# A minibinder against a Stappiaceae phage tail assembly chaperone

The binder covers a surface formed by two helical stretches of the target and the loops beside them, where exposed hydrophobic side chains lie between arginines. The target is a phage tail assembly chaperone from Stappiaceae, and the binder is a 71-residue minibinder with two helices. All structures and binding outcomes here are computed predictions, not laboratory measurements.

Target sequence: MRAIERVNSHYKRAKNQVVEVPEWGEDGAPFKVFYDPMTPRQRTRISGDHSDLNSEAFVDVLIMKSQDETGELLFNADDKHKLLTQADGAIIGRVALQMLAPADAKVLEKN

Starting binder: SIEHERELQGLMQRLGVVWPLLRRLRRRLAEVEEGSEEAERIEEAIAEAQAELDRLFTQAIAIAEIIAAEQ

Predicted structure:
């Protein structure tokens, strides 16, 4: 097995992570946001677009990475203004931080 | 709690220092000759800054989750 196949296999095991957002849920069921580990390209894009790690950066992370259970994006660029003006910044920040954090040995052990 | 909120604020301030540094280092790396001695020094600095950023994200998440649970 080539080294690149081992790299890809590790990444695939970490795909489809979930963060629960009770505040966006209904009838006692939390809303679920799915995401894959942040790739070097994705991190570079966020870093290139944002000199500061602020609410605009967090919203762009959510737009880039938030998926439903099937892997389809939950948000798009048209949602940016609403996310910036009509969403709780503490919730946005909490979700974005989960997506920015690395998938480390602790996370893999839990899964 | 007010203590956890102050801790999170401190972590976000430290992130505000490390994030722009990492951005500048990556931009500088793109400007220097690949494989040069300067590129190697910049790559080492990037690795250190990235590790610090990852530690700060992990800590910030843990505190943010505690604050959310306090609500």
């Amino acid at each position: 097995m080539r080294a690149i196949e081992r790299v890809n296999s590790h990444y695939k095991r970490a795909k489809n992570q979930v963060v629960e957002v009770p505040e966006w849920g209904e009838d006692g069921a939390p809303f679920k946001v799915f995401y894959d580990p942040m790739t070097p390209r994705q991190r570079t894009r966020i870093s290139g677009d944002h000199s500061d790690l602020n609410s605009e950066a967090f919203v762009d992370v959510l737009i880039m990475k938030s998926q439903d259970e099937t892997g389809e994006l939950l948000f798009n660029a048209d949602d940016k203004h609403k996310l910036l003006t009509q969403a709780d910044g503490a919730i946005i920040g909490r979700v974005a931080l989960q997506m920015l954090a690395p998938a480390d040995a602790k996370v893999l052990e839990k899964n | 709690s007010i203590e956890h909120e102050r801790e999170l604020q401190g972590l976000m301030q430290r992130l505000g220092v490390v994030w722009p540094l990492l951005r500048r280092l990556r931009r500088r790396l793109a400007e220097v000759e690949e494989g040069s001695e300067e590129a190697e020094r910049i790559e080492e600095a990037i690795a250190e800054a990235q590790a610090e950023l990852d530690r700060l994200f992990t800590q910030a998440i843990a505190i943010a989750e505690i604050i959310a649970a306090e609500q």

Each round mutates the template, meaning the best design so far. Mutations are always in the binder, and target residues are identified as such.

## The first helix and its surroundings

Does changing arginine 26 to proline damage binding to the target? It doesn't; predicted binding improves greatly, and this variant becomes the template. Neither residue holds a steady contact, but nearby binder Leu22 now rests against target Arg43 and Ser47, while binder Arg23 trades a hydrogen bond to the target's Ser47 backbone for packing against its Gly48. Removing a positive charge near target Arg43 may be what helps.

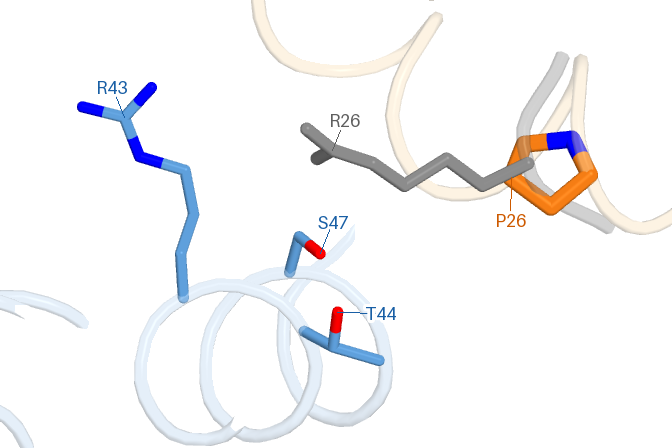
Arginine 26 (old side chain, gray) to proline (new, orange), with target Arg43, Thr44 and Ser47 in blue. These views use one predicted model apiece and draw its polar contacts as dashes; the discussion ignores those that don't recur across predictions.

Would changing tryptophan 19 to serine make the design bind any differently from the template? Yes, far more weakly in the prediction. The tryptophan spreads across target Ile46, Ser47, Asp52, Leu53 and Leu100 and hydrogen-bonds to the target's His50 backbone. With serine, the binder cannot be placed reliably, which suggests that the large ring is an anchor.

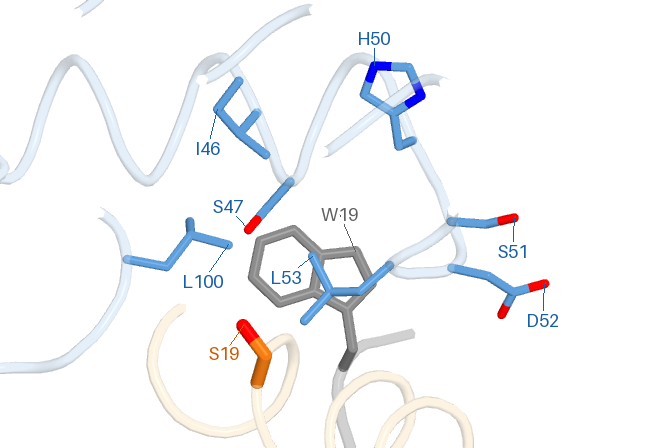
Tryptophan 19 to serine, with target Ile46, Ser47, His50, Asp52, Leu53 and Leu100.

## Around the target's Arg43 and the loop nearby

Is changing aspartate 54 to alanine likely to improve, impair or maintain binding? It is predicted to impair it severely. Alanine still meets target Pro102 but cannot keep the salt bridge to target Arg43, and binder Gln50 also loses its hydrogen bond to that arginine. Leaving the charge without these partners is a plausible cause.

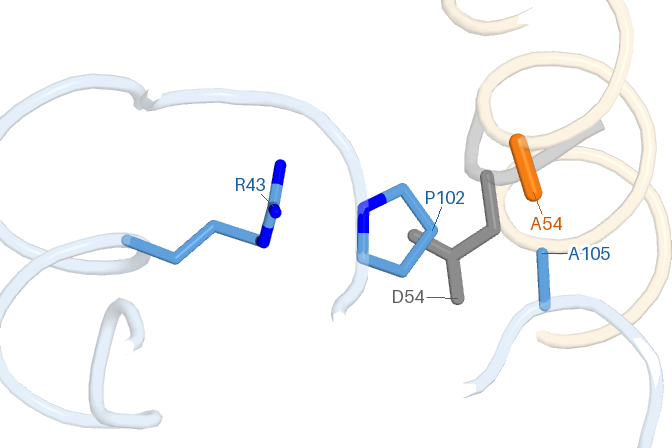
Aspartate 54 to alanine, with target Arg43, Pro102 and Ala105.

Where does changing the binder's leucine 53 to glutamine leave it relative to the template? Far behind in predicted binding. Both side chains only graze target Arg43, but binder Leu22 loses its hold on target Arg43 and Ser47, and binder Arg23 rearranges. The effect appears indirect, since the contact at position 53 does not explain it.

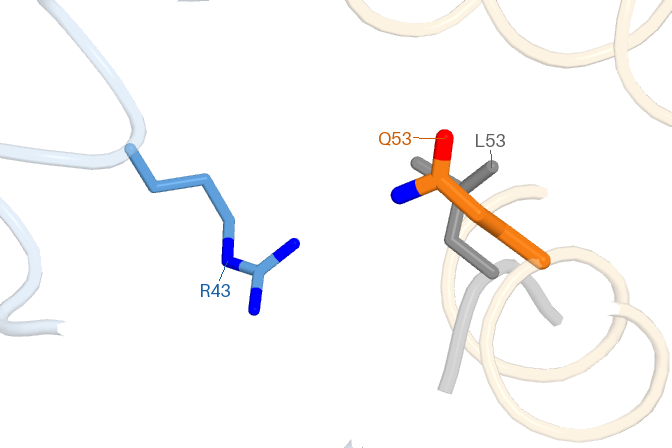
Leucine 53 to glutamine, with target Arg43.

Does changing proline 20 to arginine, together with proline 26 to arginine, damage binding? It does; predicted binding suffers. Binder Pro20 only brushes target Ser51, whereas Arg20 forms a salt bridge with target Asp52. However, binder Leu15 and Leu22 lose their packing against the target. The return of Arg26 could account for the decline, so Arg20 cannot be singled out.

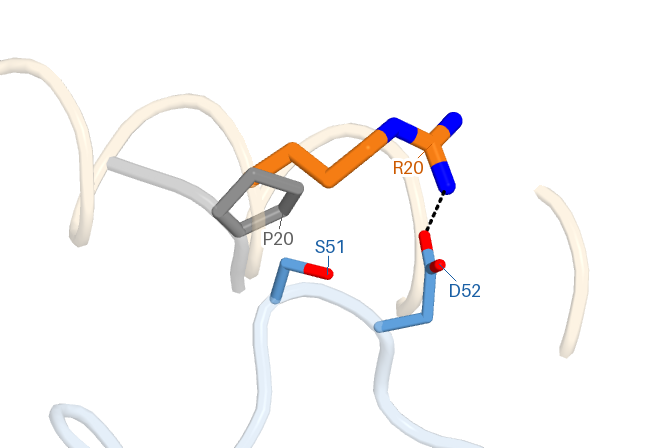
Proline 20 to arginine, with target Ser51 and Asp52.

## Along the target's two helical stretches

Would changing leucine 53 to glutamine and isoleucine 61 to alanine make the design bind any differently? Yes, it is predicted to bind more strongly, and both mutations enter the template. Binder Ile61 lies against target Leu97, Gln98 and Ala101. Alanine keeps the first two contacts and adds a hydrogen bond from its backbone to that glutamine, while binder Ala60 now reaches target Leu97. Because Gln53 alone fares so poorly, the credit goes to Ala61, whose small size probably lets the helices draw closer.

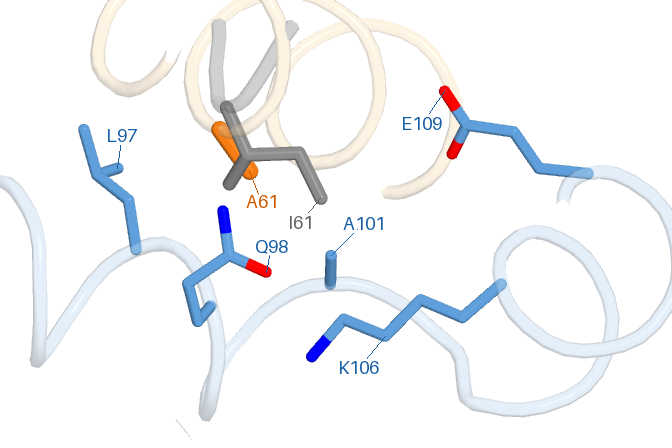
Isoleucine 61 to alanine, with target residues including Leu97, Gln98 and Ala101.

Is changing valine 18 to isoleucine and proline 26 to glutamine likely to improve, impair or maintain binding? The pair is expected to maintain it, and the template stays. Position 18 has no lasting contact either way. Binder Gln26 skims target Ser47, and binder Arg23 loses its hydrogen bond to the target's Gly48 backbone. This suggests that the earlier gain at position 26 owes more to losing arginine than to gaining proline.

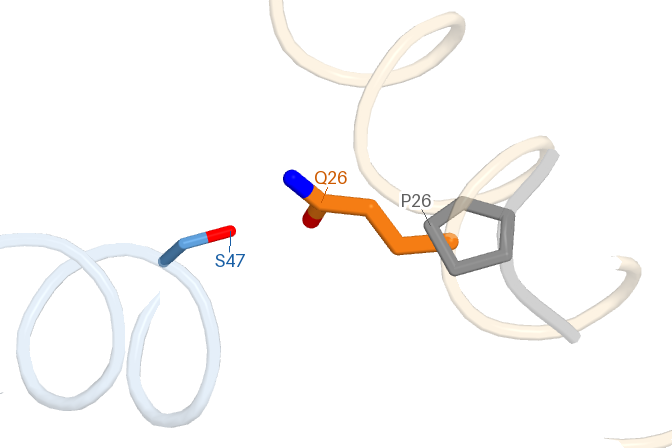
Proline 26 to glutamine, with target Ser47.

Where does changing alanine 64 to glutamate place the design? Behind the template in modelled binding. Glutamate keeps alanine's contact with target Arg94 and reaches target Leu97, but forms no salt bridge. Binder Ala61 loses contact with that leucine, and binder Glu65 loses its packing against the arginine, so the longer side chain may crowd a close fit.

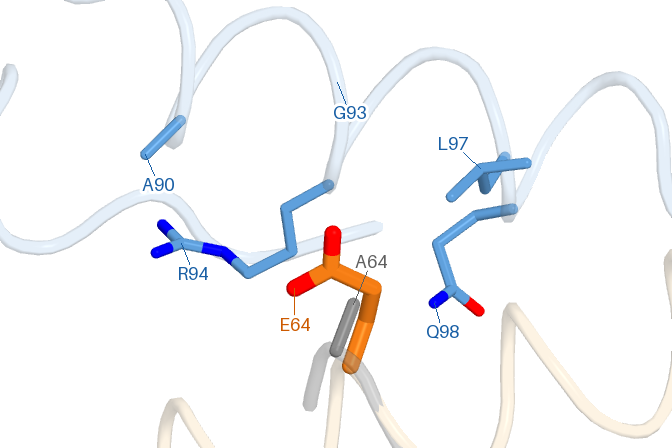
Alanine 64 to glutamate, with target Ala90, Gly93, Arg94, Leu97 and Gln98.

Does changing alanine 62 to glycine damage binding? It doesn't; predicted binding is stable, and the template is kept. Either residue makes only glancing contact with target Gln98, so the methyl group seems to add little to the interface.

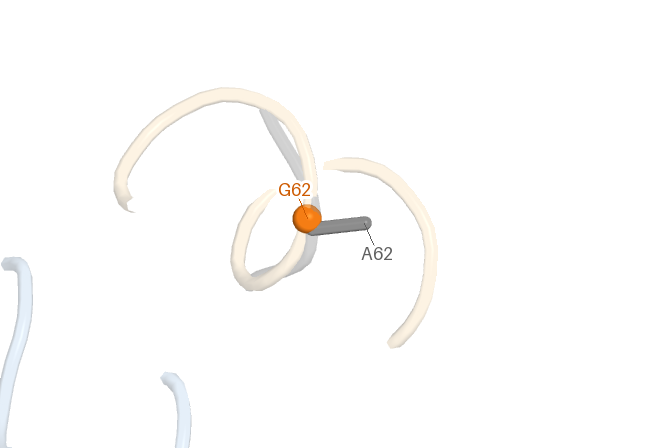
Alanine 62 to glycine, with no target residue near enough to draw.

## The middle of the interface and the surface beyond it

Would changing phenylalanine 57 to tryptophan make any difference to binding? Yes, computed binding is far weaker. Phenylalanine sits among target Leu53, Leu97, Leu100 and Ala101. Tryptophan gives up the first two and meets target Arg43 instead. This hydrophobic patch apparently fits the single ring better than the larger double one.

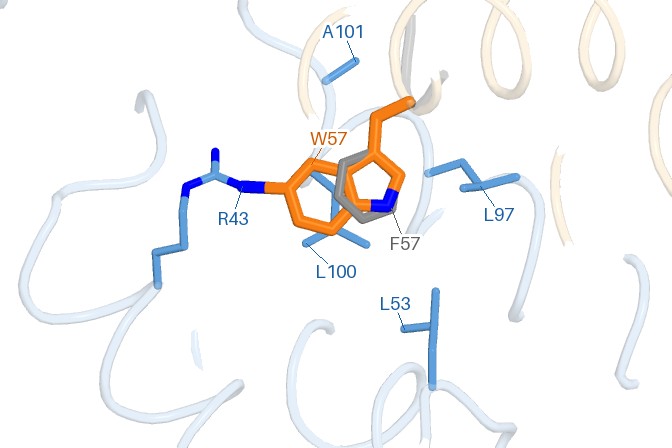
Phenylalanine 57 to tryptophan, with target Arg43, Leu53, Leu97, Leu100 and Ala101.

Is changing tryptophan 19 to tyrosine and threonine 58 to tryptophan likely to improve, impair or maintain binding? The prediction is a severe impairment, with no dependable bound arrangement. In the template, binder Trp19 packs broadly and bonds to the target's His50 backbone, while binder Thr58 just reaches target Ala101 and Pro102. Tyrosine may be an inadequate anchor, or Trp58 may be too bulky; the effects cannot be separated.

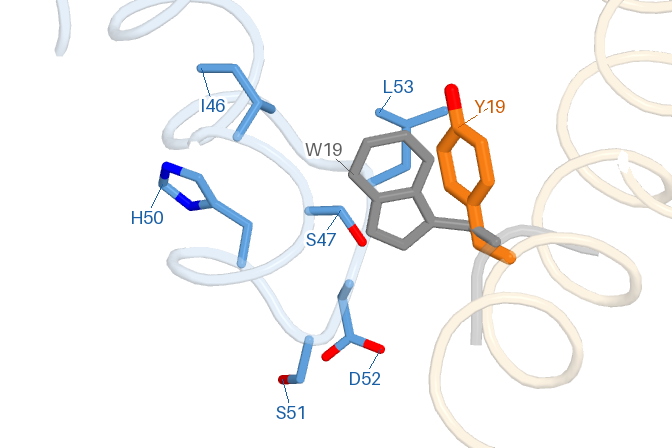
Tryptophan 19 to tyrosine, laid onto the template's pose, with target Ile46, Ser47, His50, Asp52 and Leu53.

Where does the design stand after changing valine 17 to glutamate and glutamate 48 to arginine? Level with the template in predicted binding, and neither mutation is kept. Neither position engages the target steadily before or after, which probably explains why the charge changes are tolerated.

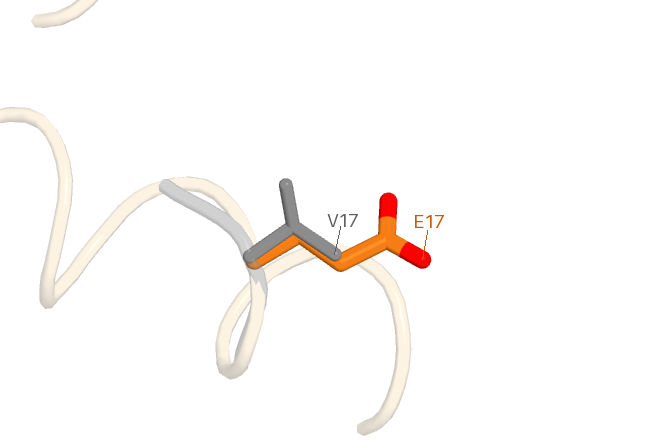
Valine 17 to glutamate, with no target residue near enough to draw.

## The flanks of the interface and the leucines between them

Does changing glutamate 65 to alanine damage binding? It doesn't; modelled binding holds steady, and the template keeps its glutamate. That residue lies against target Arg94 and Gln98 and forms a salt bridge with the arginine, while alanine hardly reaches either. The bridge may contribute little overall, as is common when water competes for the charges.

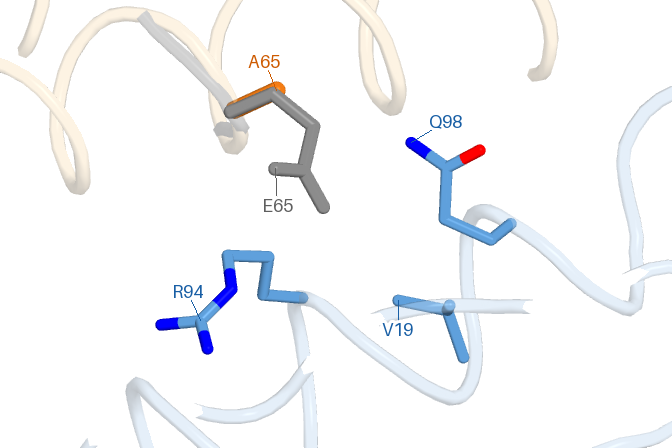
Glutamate 65 to alanine, with target Val19, Arg94 and Gln98.

Would changing leucine 15 to histidine alter how the design binds? Yes, it is expected to bind more weakly. Both residues contact target Leu53, but with histidine, binder Met12 leaves target Phe58 and Leu97 for that same leucine. The more polar ring may unsettle the hydrophobic cluster, despite a new hydrogen bond from binder Trp19 to the target's Ser51 backbone.

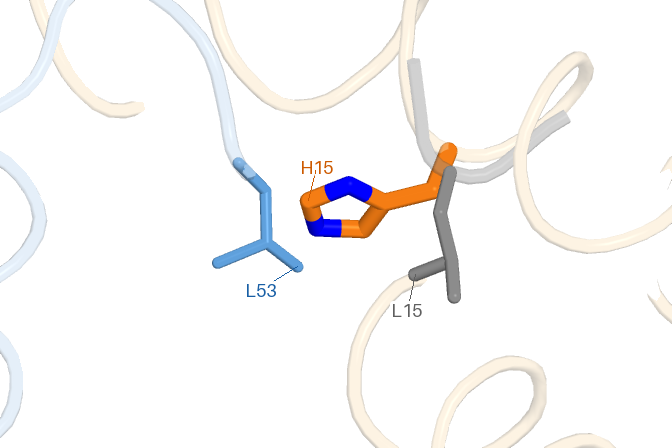
Leucine 15 to histidine, with target Leu53.

Is changing arginine 23 to glycine and glutamate 33 to proline likely to improve, impair or maintain binding? The pair is predicted to maintain it, and the template stands. Binder Arg23 hydrogen-bonds to the target backbone at Ser47, Gly48 and His50, whereas glycine merely brushes the serine. Position 33, in the binder's loop, has no steady contact in either form. Those hydrogen bonds appear dispensable, unless the proline offsets their loss.

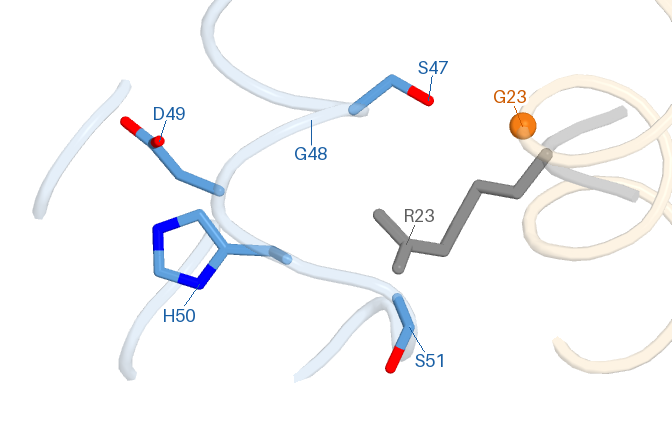
Arginine 23 to glycine, with target Ser47 through Ser51.

Where does changing threonine 58 to asparagine and glutamate 65 to isoleucine leave the design? Far behind the template in predicted binding, with no reliable placement on the target. In the template, binder Thr58 only grazes target Ala101 and Pro102, and binder Glu65 pairs with target Arg94. Since alanine is tolerated at position 65, losing the salt bridge is an unlikely explanation by itself, and the contacts do not reveal which mutation is responsible.

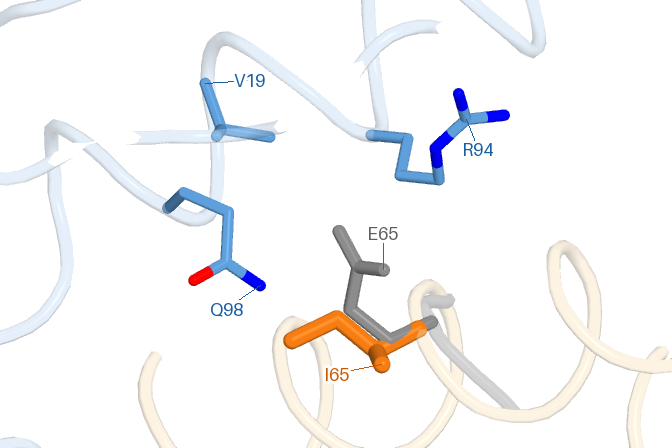
Glutamate 65 to isoleucine, laid onto the template's pose, with target Val19, Arg94 and Gln98.

Does changing leucine 15 to lysine and phenylalanine 57 to leucine damage binding? It does; predicted binding suffers greatly. Lysine keeps the contact with target Leu53 and adds a salt bridge to target Asp52. Binder Leu57, however, misses target Leu53 and Leu97, and binder Met12 also loses the latter. Lost hydrophobic packing probably outweighs the new charge pair, though either mutation could contribute.

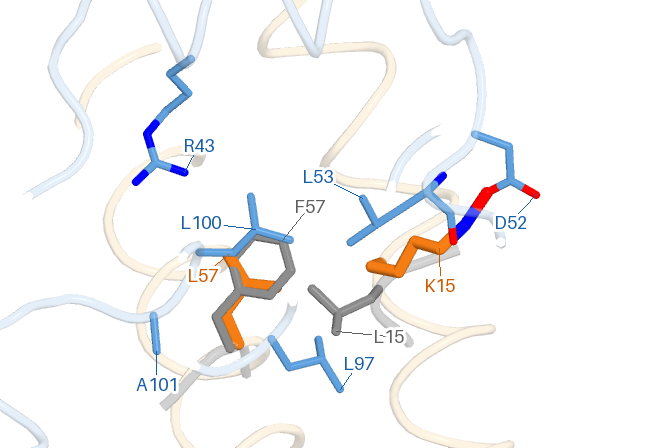
Phenylalanine 57 to leucine and leucine 15 to lysine, with target Arg43, Asp52, Leu53, Leu97, Leu100 and Ala101.

## The whole interface

The best design comes from the sixth round and differs from the start by arginine 26 to proline, leucine 53 to glutamine and isoleucine 61 to alanine. Its predicted binding is far better than the start's, and its interface is modelled with confidence.

Final binder: SIEHERELQGLMQRLGVVWPLLRRLPRRLAEVEEGSEEAERIEEAIAEAQAEQDRLFTQAAAIAEIIAAEQ

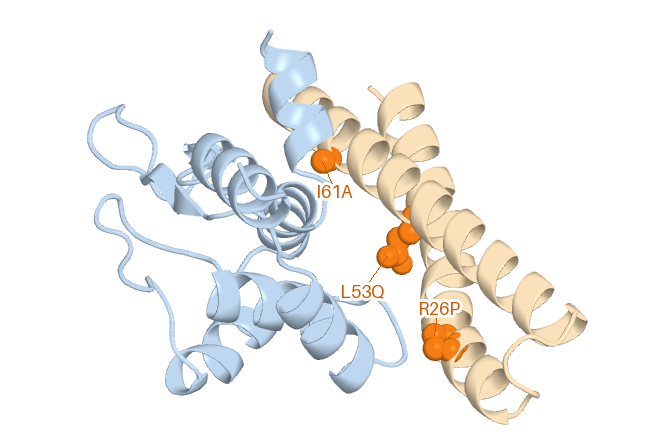
The final complex, with the target pale blue, the binder pale orange and side chains that differ from the start as orange spheres.

What does this target want from a binder? The predictions favor two aromatic anchors. Binder Trp19 covers target Ile46, Ser47, Asp52 and Leu53 and bonds to the target's His50 backbone, while binder Phe57 fits among target Leu53, Leu97, Leu100 and Ala101. Around these, they favor a hydrophobic leucine at binder position 15, aspartate at 54 near target Arg43 and Pro102, and small alanines at 61 and 64 against the target helix bearing Arg94 and Leu97.

The predictions disfavor resizing either anchor, placing arginine at binder position 26, and introducing Gln53 without Ala61. Polar contacts are a less dependable guide: those of binder Arg23 and Glu65 can be lost with little predicted effect, and new salt bridges to target Asp52 do not rescue variants that lose hydrophobic packing.